The starting design was an antibody Fv, made of a heavy-chain variable domain (HC) and a light-chain variable domain (LC), and its target was a response regulator receiver domain-containing protein from Dyadobacter. At the outset the Fv had no reliable placement on the target, so none of its residues could be assigned a partner. All structures and binding effects described here came from computation and have not been tested by experiment.

Target sequence: MKIPPFEVAIVDDNALVRHATRYMLSNNNINIAFEAENGQDCIEKMQQSSQKPDIIVLDMEMPIMTGFQAAVILKKNWPLTKIIAFSGRDDSESIRDILAAGADFFLSKHSEPAAFISLVRSASGLV

Starting design: VH: QVQLVQSGGEVKKPGASVKVSCKASGYTFTSYPISWVRQAPGQGLEWMGWINPSSGSTKYAQKVQGRVSMTIDTHTSTANMELRSLRSDDTAVYYCAKNGSKYEWVWFNDGIGVWGQGTTVTVSS VL: DVVMTQSPLSLPVTLGQPASISCRSSQSLLFIEDINFLSWFQQRPGQSPRRLIYKGSNRASGVPDRFSGSGSGTDFTLKISRVEAEDVGVYYCMQYYDSPRTFGGGTKVEIK

Predicted starting complex, target first:
């Protein structure tokens, strides 16, 4: 029996960030389920998808619908999908609020590239 | 003009602590990480850690973990590094250095940019 | 930790001639496309380090165009097209792809 590929969705309003994230995941043989430009776009794509991503890499500060708002909705409606909150705000209060919103993991946008891939691989072992 | 001006040299005994200060000017202090790097006499460069001036978040090299504290005073635009439980092999020139790019996304990171003039710390009995 | 290995350790050069310094990383520093998380620094005698190159090949502001960085992945080169007297000093590479940031052992450039 072949194991299905692990899939990751990328949610970030910055096109350069989405490009870099896509490149990093692809170079490490991690499949990309979809990309979204904000929380509302992410929710719509989740509603349209027949097979949900295993992980969502979720930017927390976005227009229209923030990552905080999206995490609440995502955890309520699709609790099996893991959320990696990806944030430039990495003080202890911000991290506490992010986790309280429903994020399963936190990664600072100031982390080295190796830390990003390591976290995604670790989280994939839990799915 | 970007400048990092460090505190003067110090002579310490083993077991003591030292605090090196680094006063920044010519840029938005809270936007750029500060690294601390040391250089023992006749030796190469060793990265000790860095601090985010906006949040106070730090990351330390394992070799100095537990003995080092990096802090920020945004009122004076000053970064401080304290090294405790000094040993003779902590004798070095200590540098602060401004990151070349803003503290937003490390994937667009330019690495270490402008360096301070250095602070000589001598640990002898 | 990522080990950075520089060669040569000492590089005597003739004024006006090219110079080349090698830096090898124990793991790939390639981020995306042509961006490698590798910097080069110059430390003149008695001075603090000065950035020359960042992201593998980007020349820092104010650095003369006789300095260039090249390479990708694990192997990197700093070139000085025409060595001048002011280029005497020790040159360091540094990786910032993984924590802790680590430096090469240095290459001392001297005029013969």
């Amino acid at each position: 029996m072949k194991i299905p590929p692990f899939e990751v969705a990328i949610v970030d309003d910055n096109a350069l960030v989405r490009h870099a994230t896509r490149y990093m995941l692809s170079n490490n043989n991690i499949n990309i389920a979809f990309e979204a430009e904000n929380g509302q776009d992410c929710i719509e794509k989740m509603q349209q998808s027949s097979q949900k991503p295993d992980i969502i890499v979720l930017d927390m500060e976005m227009p229209i619908m923030t990552g905080f708002q999206a995490a609440v909705i995502l955890k309520k409606n699709w609790p099996l999908t893991k959320i990696i909150a990806f944030s430039g705000r990495d003080d202890s209060e911000s991290i506490r609020d992010i986790l309280a919103a429903g994020a399963d993991f936190f990664l600072s946008k100031h982390s080295e590239p190796a830390a990003f891939i390591s976290l995604v691989r670790s989280a994939s072992g839990l799915v | 003009q970007v400048q990092l001006v460090q505190s003067g040299g110090e002579v310490k005994k083993p077991g003591a602590s030292v605090k090196v200060s680094c006063k920044a000017s010519g840029y938005t202090f809270t936007s750029y990480p500060i690294s601390w790097v040391r250089q023992a006499p006749g030796q190469g460069l060793e990265w000790m850690g860095w601090i985010n001036p906006s949040s106070g978040s730090t990351k330390y090299a394992q070799k100095v973990q537990g003995r080092v504290s990096m802090t920020i005073d945004t009122h004076t635009s000053t970064a401080n590094m304290e090294l405790r439980s000094l040993r003779s092999d902590d004798t070095a020139v200590y540098y602060c250095a401004k990151n070349g790019s803003k503290y937003e996304w490390v994937w667009f990171n330019d690495g270490i940019g402008v360096w301070g003039q250095g602070t000589t710390v001598t640990v002898s009995s | 930790d990522v080990v950075m290995t520089q060669s040569p350790l000492s590089l005597p050069v003739t004024l006006g001639q090219p110079a080349s310094i090698s830096c090898r990383s124990s793991q790939s520093l390639l981020f995306i496309e042509d961006i490698n998380f590798l910097s080069w620094f110059q430390q003149r005698p008695g001075q603090s380090p000065r950035r020359l190159i960042y992201k593998g090949s980007n020349r820092a502001s104010g650095v003369p165009d006789r300095f260039s960085g090249s390479g990708s992945g694990t192997d990197f080169t700093l070139k000085i097209s025409r060595v001048e007297a002011e280029d005497v000093g020790v040159y360091y590479c540094m990786q910032y792809y993984d924590s802790p940031r680590t430096f090469g052992g240095g290459t001392k450039v001297e005029i013969k």

Residues are numbered sequentially along each chain, not by an antibody numbering scheme. Each trial was built on and compared with the reference, the best design up to that point.

## Trial 1: HC W105→F, HC F108→I and LC I32→L

Two aromatic residues in CDR-H3 were made smaller, HC W105→F and HC F108→I, alongside LC I32→L in CDR-L1. None of the original residues had a known contact. The variant ranked lower than the starting design. Its placement was still uncertain, and the drop could not be traced to any one edit.

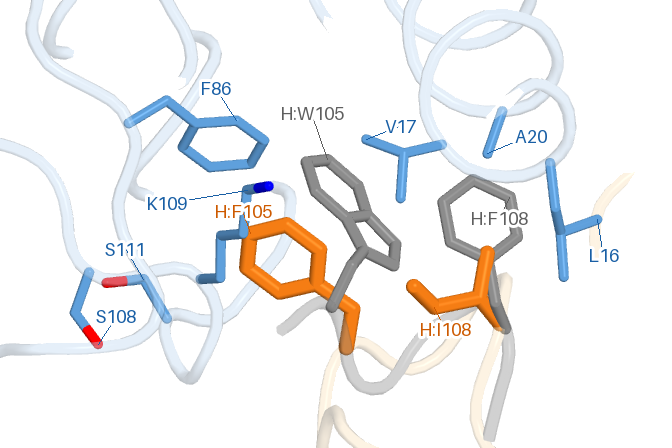
HC W105→F and HC F108→I near target L16, V17, A20, F86 and K109, with the old binder laid onto the new pose, old side chains in gray, new ones in orange and target residues in blue. Only one of the repeated predictions is pictured each time, with dashes for its possible hydrogen bonds; the text follows the consensus of the predictions, so the two can differ.

## Trial 2: HC E104→T, HC V106→L and LC I32→L

In CDR-H3, HC E104→T removed a negative charge and HC V106→L lengthened a hydrophobic side chain, while LC I32→L was included again. What the old residues touched was unknown. This combination also ranked worse, and it produced no dependable interface from which to read a cause.

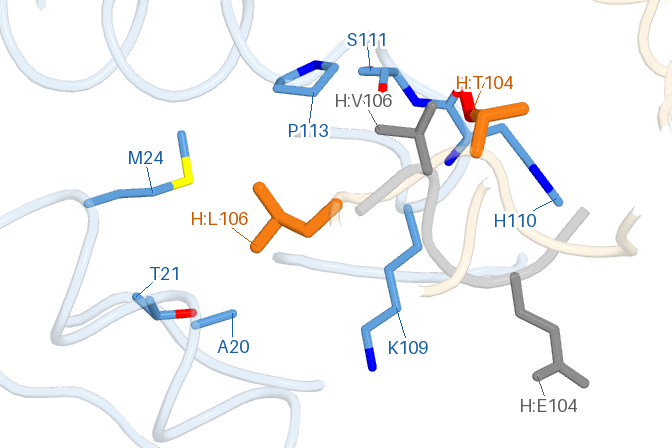
HC V106→L and HC E104→T near target A20, M24, K109, H110 and S111, with the old binder laid onto the new pose.

## Trial 3: LC Y97→V

LC Y97→V replaced a CDR-L3 tyrosine, which had no established partner, with a short branched side chain. Predicted affinity was lower. Valine offers less surface than tyrosine and lacks its hydroxyl, but with the complex unresolved, neither loss could be tied to the result.

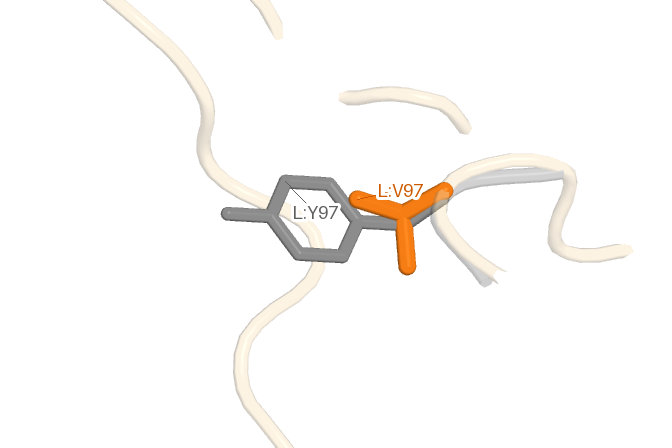
LC Y97→V, with the old binder laid onto the new pose and no target residue close enough to be drawn.

## Trial 4: LC F37→G

LC F37→G stripped the side chain from a CDR-L1 residue whose contacts were likewise undefined. The edit was predicted to diminish binding, and the placement stayed uncertain. Glycine gives up packing and makes the backbone more flexible, either of which might have contributed.

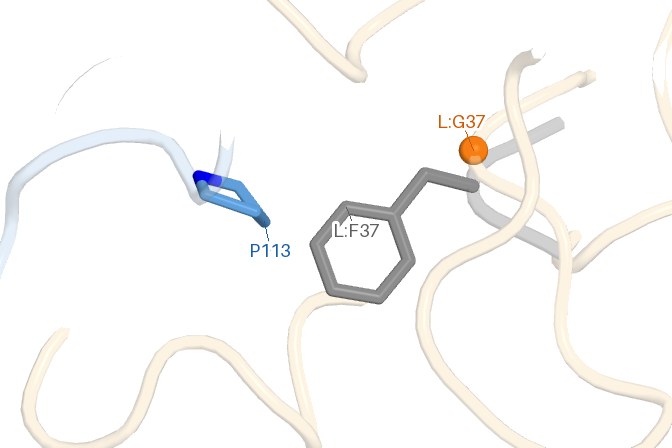
LC F37→G beside target P113.

## Trial 5: LC D98→N

In CDR-L3, LC D98→N removed a charge while roughly preserving shape. The aspartate had no assigned target neighbor. The design ranked lower, and no trustworthy contacts emerged to show whether the charge had mattered.

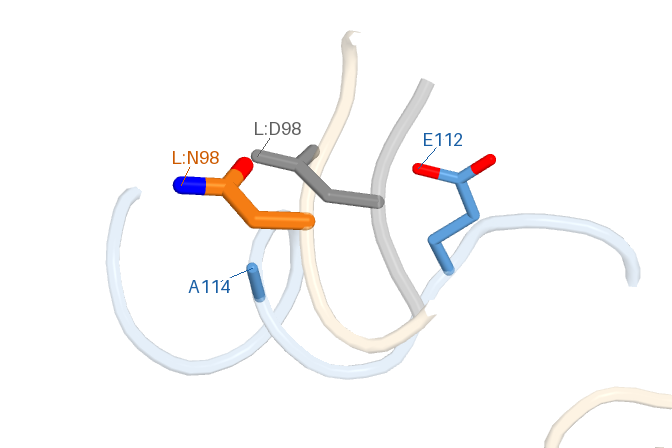
LC D98→N near target E112 and A114.

## Trial 6: LC I32→L

LC I32→L was now tested alone, shifting the branch point of a side chain with no known partner. It ranked worse than the reference, again without a settled pose. The edit was therefore unfavorable by itself, though this did not clear the HC edits that had accompanied it in trials 1 and 2.

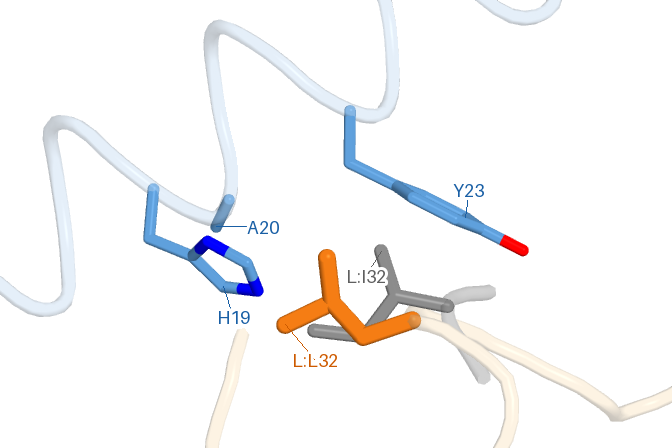
LC I32→L near target H19, A20 and Y23.

## Trial 7: HC V106→Q

HC V106→Q put a longer, polar side chain into CDR-H3, in place of a valine whose surroundings on the target were unknown. Predicted affinity fell. The glutamine had no reliable contacts either, leaving the result unexplained.

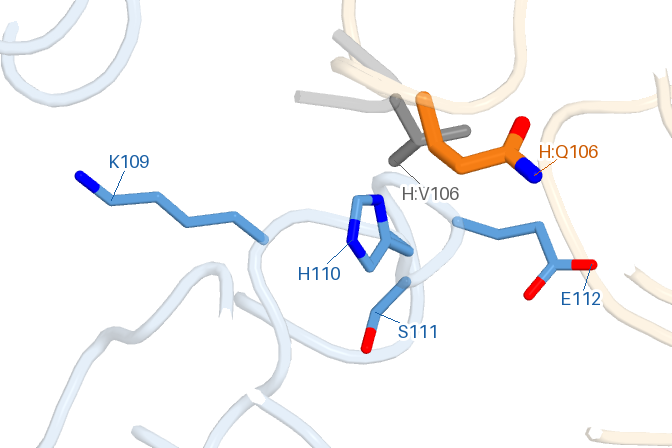
HC V106→Q near target K109, H110, S111 and E112.

## Trial 8: LC S99→R

A small CDR-L3 residue without a defined contact became large and positively charged through LC S99→R. The variant ranked lower. Arginine can form salt bridges, but no credible binding arrangement appeared in which to look for one.

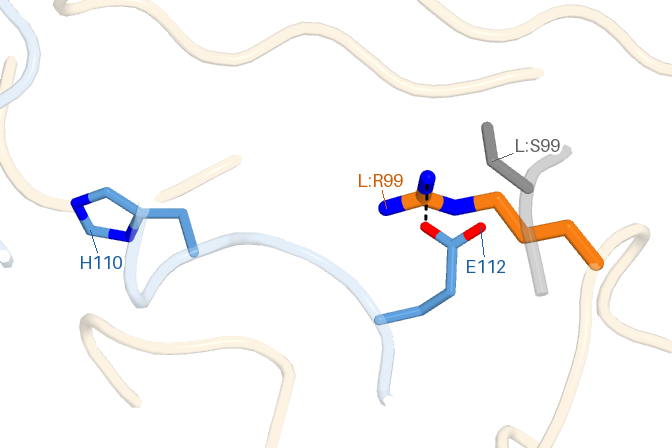
LC S99→R near target H110 and E112.

## Trial 9: LC S99→V

LC S99→V gave the same serine, still without a known partner, a compact hydrophobic replacement. This too was predicted to diminish binding, and the Fv remained unsettled. Serine had outranked two very different substitutes for no evident structural reason, and the starting design was still the reference.

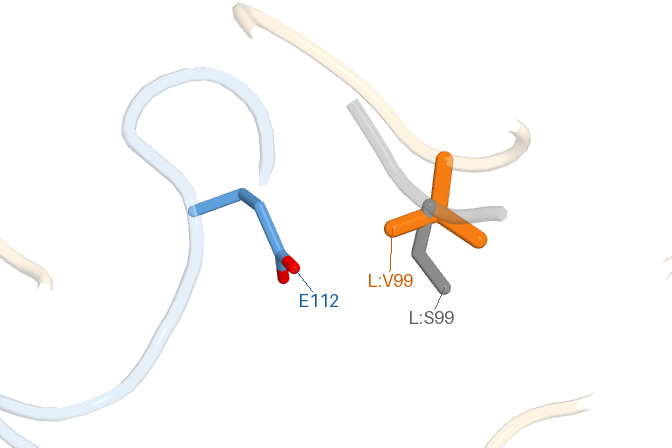
LC S99→V near target E112.

## Trial 10: HC P33→D

HC P33→D exchanged a CDR-H1 proline, which had no assignable contact, for an acidic residue. The design ranked far higher and became the reference.

For the first time, the Fv had a well-defined position on the target. HC D33 formed a hydrogen bond with target H110, a loop residue, and also rested against it. A carboxylate suits histidine because it can accept a hydrogen bond from a ring NH, which proline's side chain cannot do. This pairing plausibly anchored the antibody in one orientation, although the removal of proline's backbone constraint may also have helped.

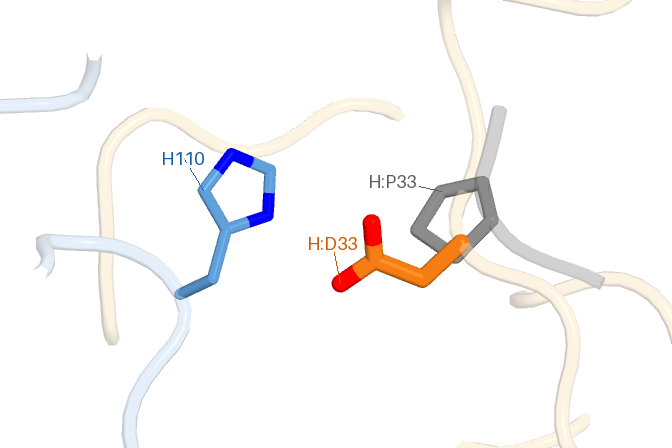
HC P33→D beside target H110.

## Trial 11: LC I32→L

LC I32→L was tried on the reference carrying HC D33, where the isoleucine lay against Y23 in a target helix. The variant ranked worse, and isoleucine was retained.

Leucine kept the contact with target Y23 and reached target H19, while HC V106 picked up a contact with target H110. These additions did not explain the decline. They showed that a design can touch more of its target and still have lower predicted affinity.

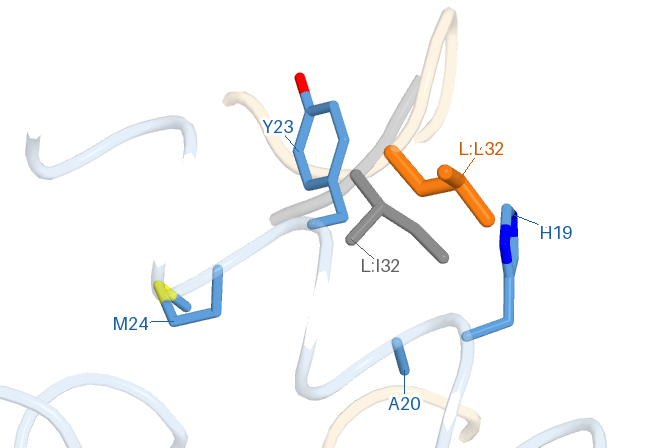
LC I32→L among target H19, A20, Y23 and M24.

## Trial 12: HC S57→F

In CDR-H2, HC S57→F placed an aromatic ring where a serine had touched target D90. The edit was predicted to boost binding, and this design became the reference.

The phenylalanine stayed in contact with target D90 and extended to target I95, in a helix, and target S108, in a strand. Elsewhere, HC W107 came to lie against target F86. The likely benefit was that the ring covered nonpolar surface, particularly on target I95, that serine was too short to reach.

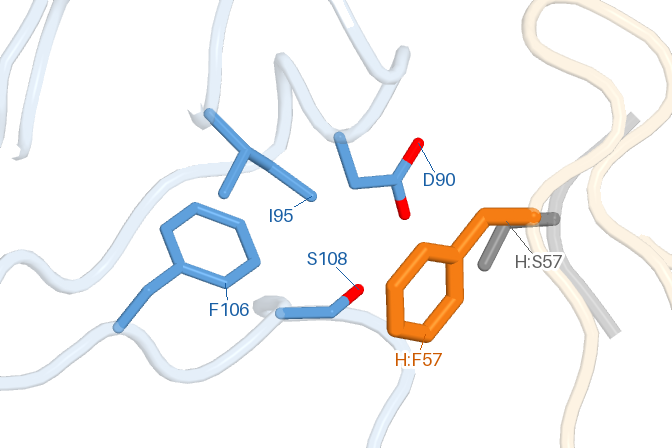
HC S57→F with target D90, I95, F106 and S108.

## Trial 13: HC D33→S

HC D33→S shortened and neutralized the CDR-H1 residue that was hydrogen-bonded to target H110 and nestled against it. Predicted affinity was far lower, so the aspartate stayed.

Serine made no consistent contact with the target, and HC N52 also lost its hydrogen bond and packing with target H110. HC W105 left target N14 and met target F86, P113 and F116, which suggested a rearranged interface. Since both proline and serine fared much worse than aspartate, merely removing proline seemed an insufficient explanation for trial 10. The carboxylate's reach and charge probably secured the histidine and supported the neighboring interaction.

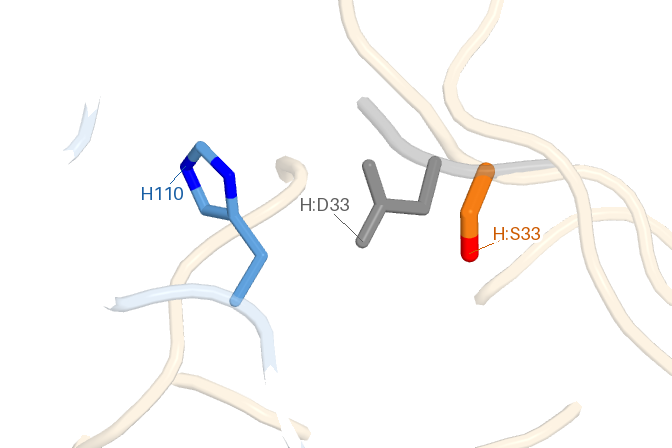
HC D33→S beside target H110.

## Trial 14: HC W105→M, HC V106→M and LC E33→Y

HC W105→M and HC V106→M introduced adjacent methionines into CDR-H3, and LC E33→Y replaced an acid in CDR-L1 with an aromatic residue. In the reference, HC W105 touched target N14, L16 and V17, HC V106 leaned on target K109, and LC E33 only grazed target Y23. The variant ranked better, and all three edits were carried forward.

HC M105 lay against target V17, F86 and K109. HC M106 touched target H110 and S111, and its backbone formed a hydrogen bond with the backbone of target K109. LC Y33 covered target L16, which HC residue 105 no longer reached. In addition, LC F31 gained a contact with target Y23, while HC Y103 lost one with target H110. The flexible methionines may have let CDR-H3 settle more closely, and tyrosine is a more natural neighbor for leucine than glutamate is. None of these edits was tested alone, so the gain could be credited only to the group.

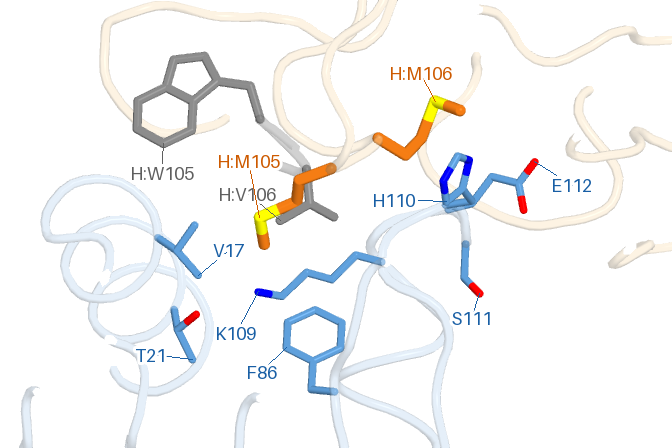
HC V106→M and HC W105→M among target V17, F86, K109, H110 and S111.

## The resulting design and the target's preferences

The best design overall came from trial 14 and carried HC P33→D, HC S57→F, HC W105→M, HC V106→M and LC E33→Y. It ranked far higher than the starting design, and its interface was predicted with confidence.

Final design: VH: QVQLVQSGGEVKKPGASVKVSCKASGYTFTSYDISWVRQAPGQGLEWMGWINPSSGFTKYAQKVQGRVSMTIDTHTSTANMELRSLRSDDTAVYYCAKNGSKYEMMWFNDGIGVWGQGTTVTVSS VL: DVVMTQSPLSLPVTLGQPASISCRSSQSLLFIYDINFLSWFQQRPGQSPRRLIYKGSNRASGVPDRFSGSGSGTDFTLKISRVEAEDVGVYYCMQYYDSPRTFGGGTKVEIK

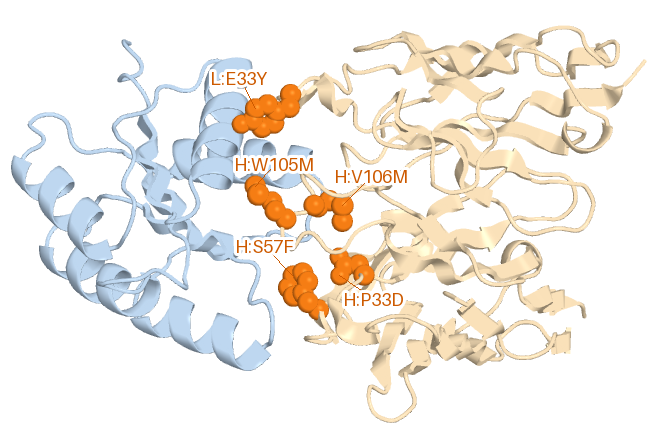
The whole final complex, with the target in pale blue, the binder in pale orange and side chains that differ from the start as orange spheres.

The predictions most clearly favored polar recognition of target H110, with aspartate at HC 33 and a second hydrogen bond from HC N52. Nearby, target E112 took a hydrogen bond from HC W50 and a salt bridge from LC R101, while target D90 was hydrogen-bonded by HC N52 and HC S55. Beside these polar contacts, an aromatic ring at HC 57 that reached target I95 was preferred to serine.

The rest of the modeled interface called mainly for hydrophobic and aromatic side chains. HC W107 spanned target A20, T21, M24, F86, P113 and F116, with HC M105 and HC F108 covering neighboring surface. LC F31, I32 and Y33 lined the target's helical face from L16 to M24, and LC F37 and Y97 met target P113. Backbone hydrogen bonds from HC M106 to target K109 and from LC Y97 to target A114 depended on loop placement more than on a particular side chain.

The predictions argued most strongly against proline or serine at HC 33, and they disfavored leucine at LC 32 in both backgrounds tested. Shrinking LC F37 or Y97, neutralizing LC D98, putting arginine or valine at LC 99 and putting glutamine at HC 106 also ranked lower, though these are weaker warnings because they were tested before the Fv had a defined pose. Overall, the predictions favored a binder that holds target H110 with a carboxylate and covers the adjacent nonpolar surface with well-fitting hydrophobic side chains.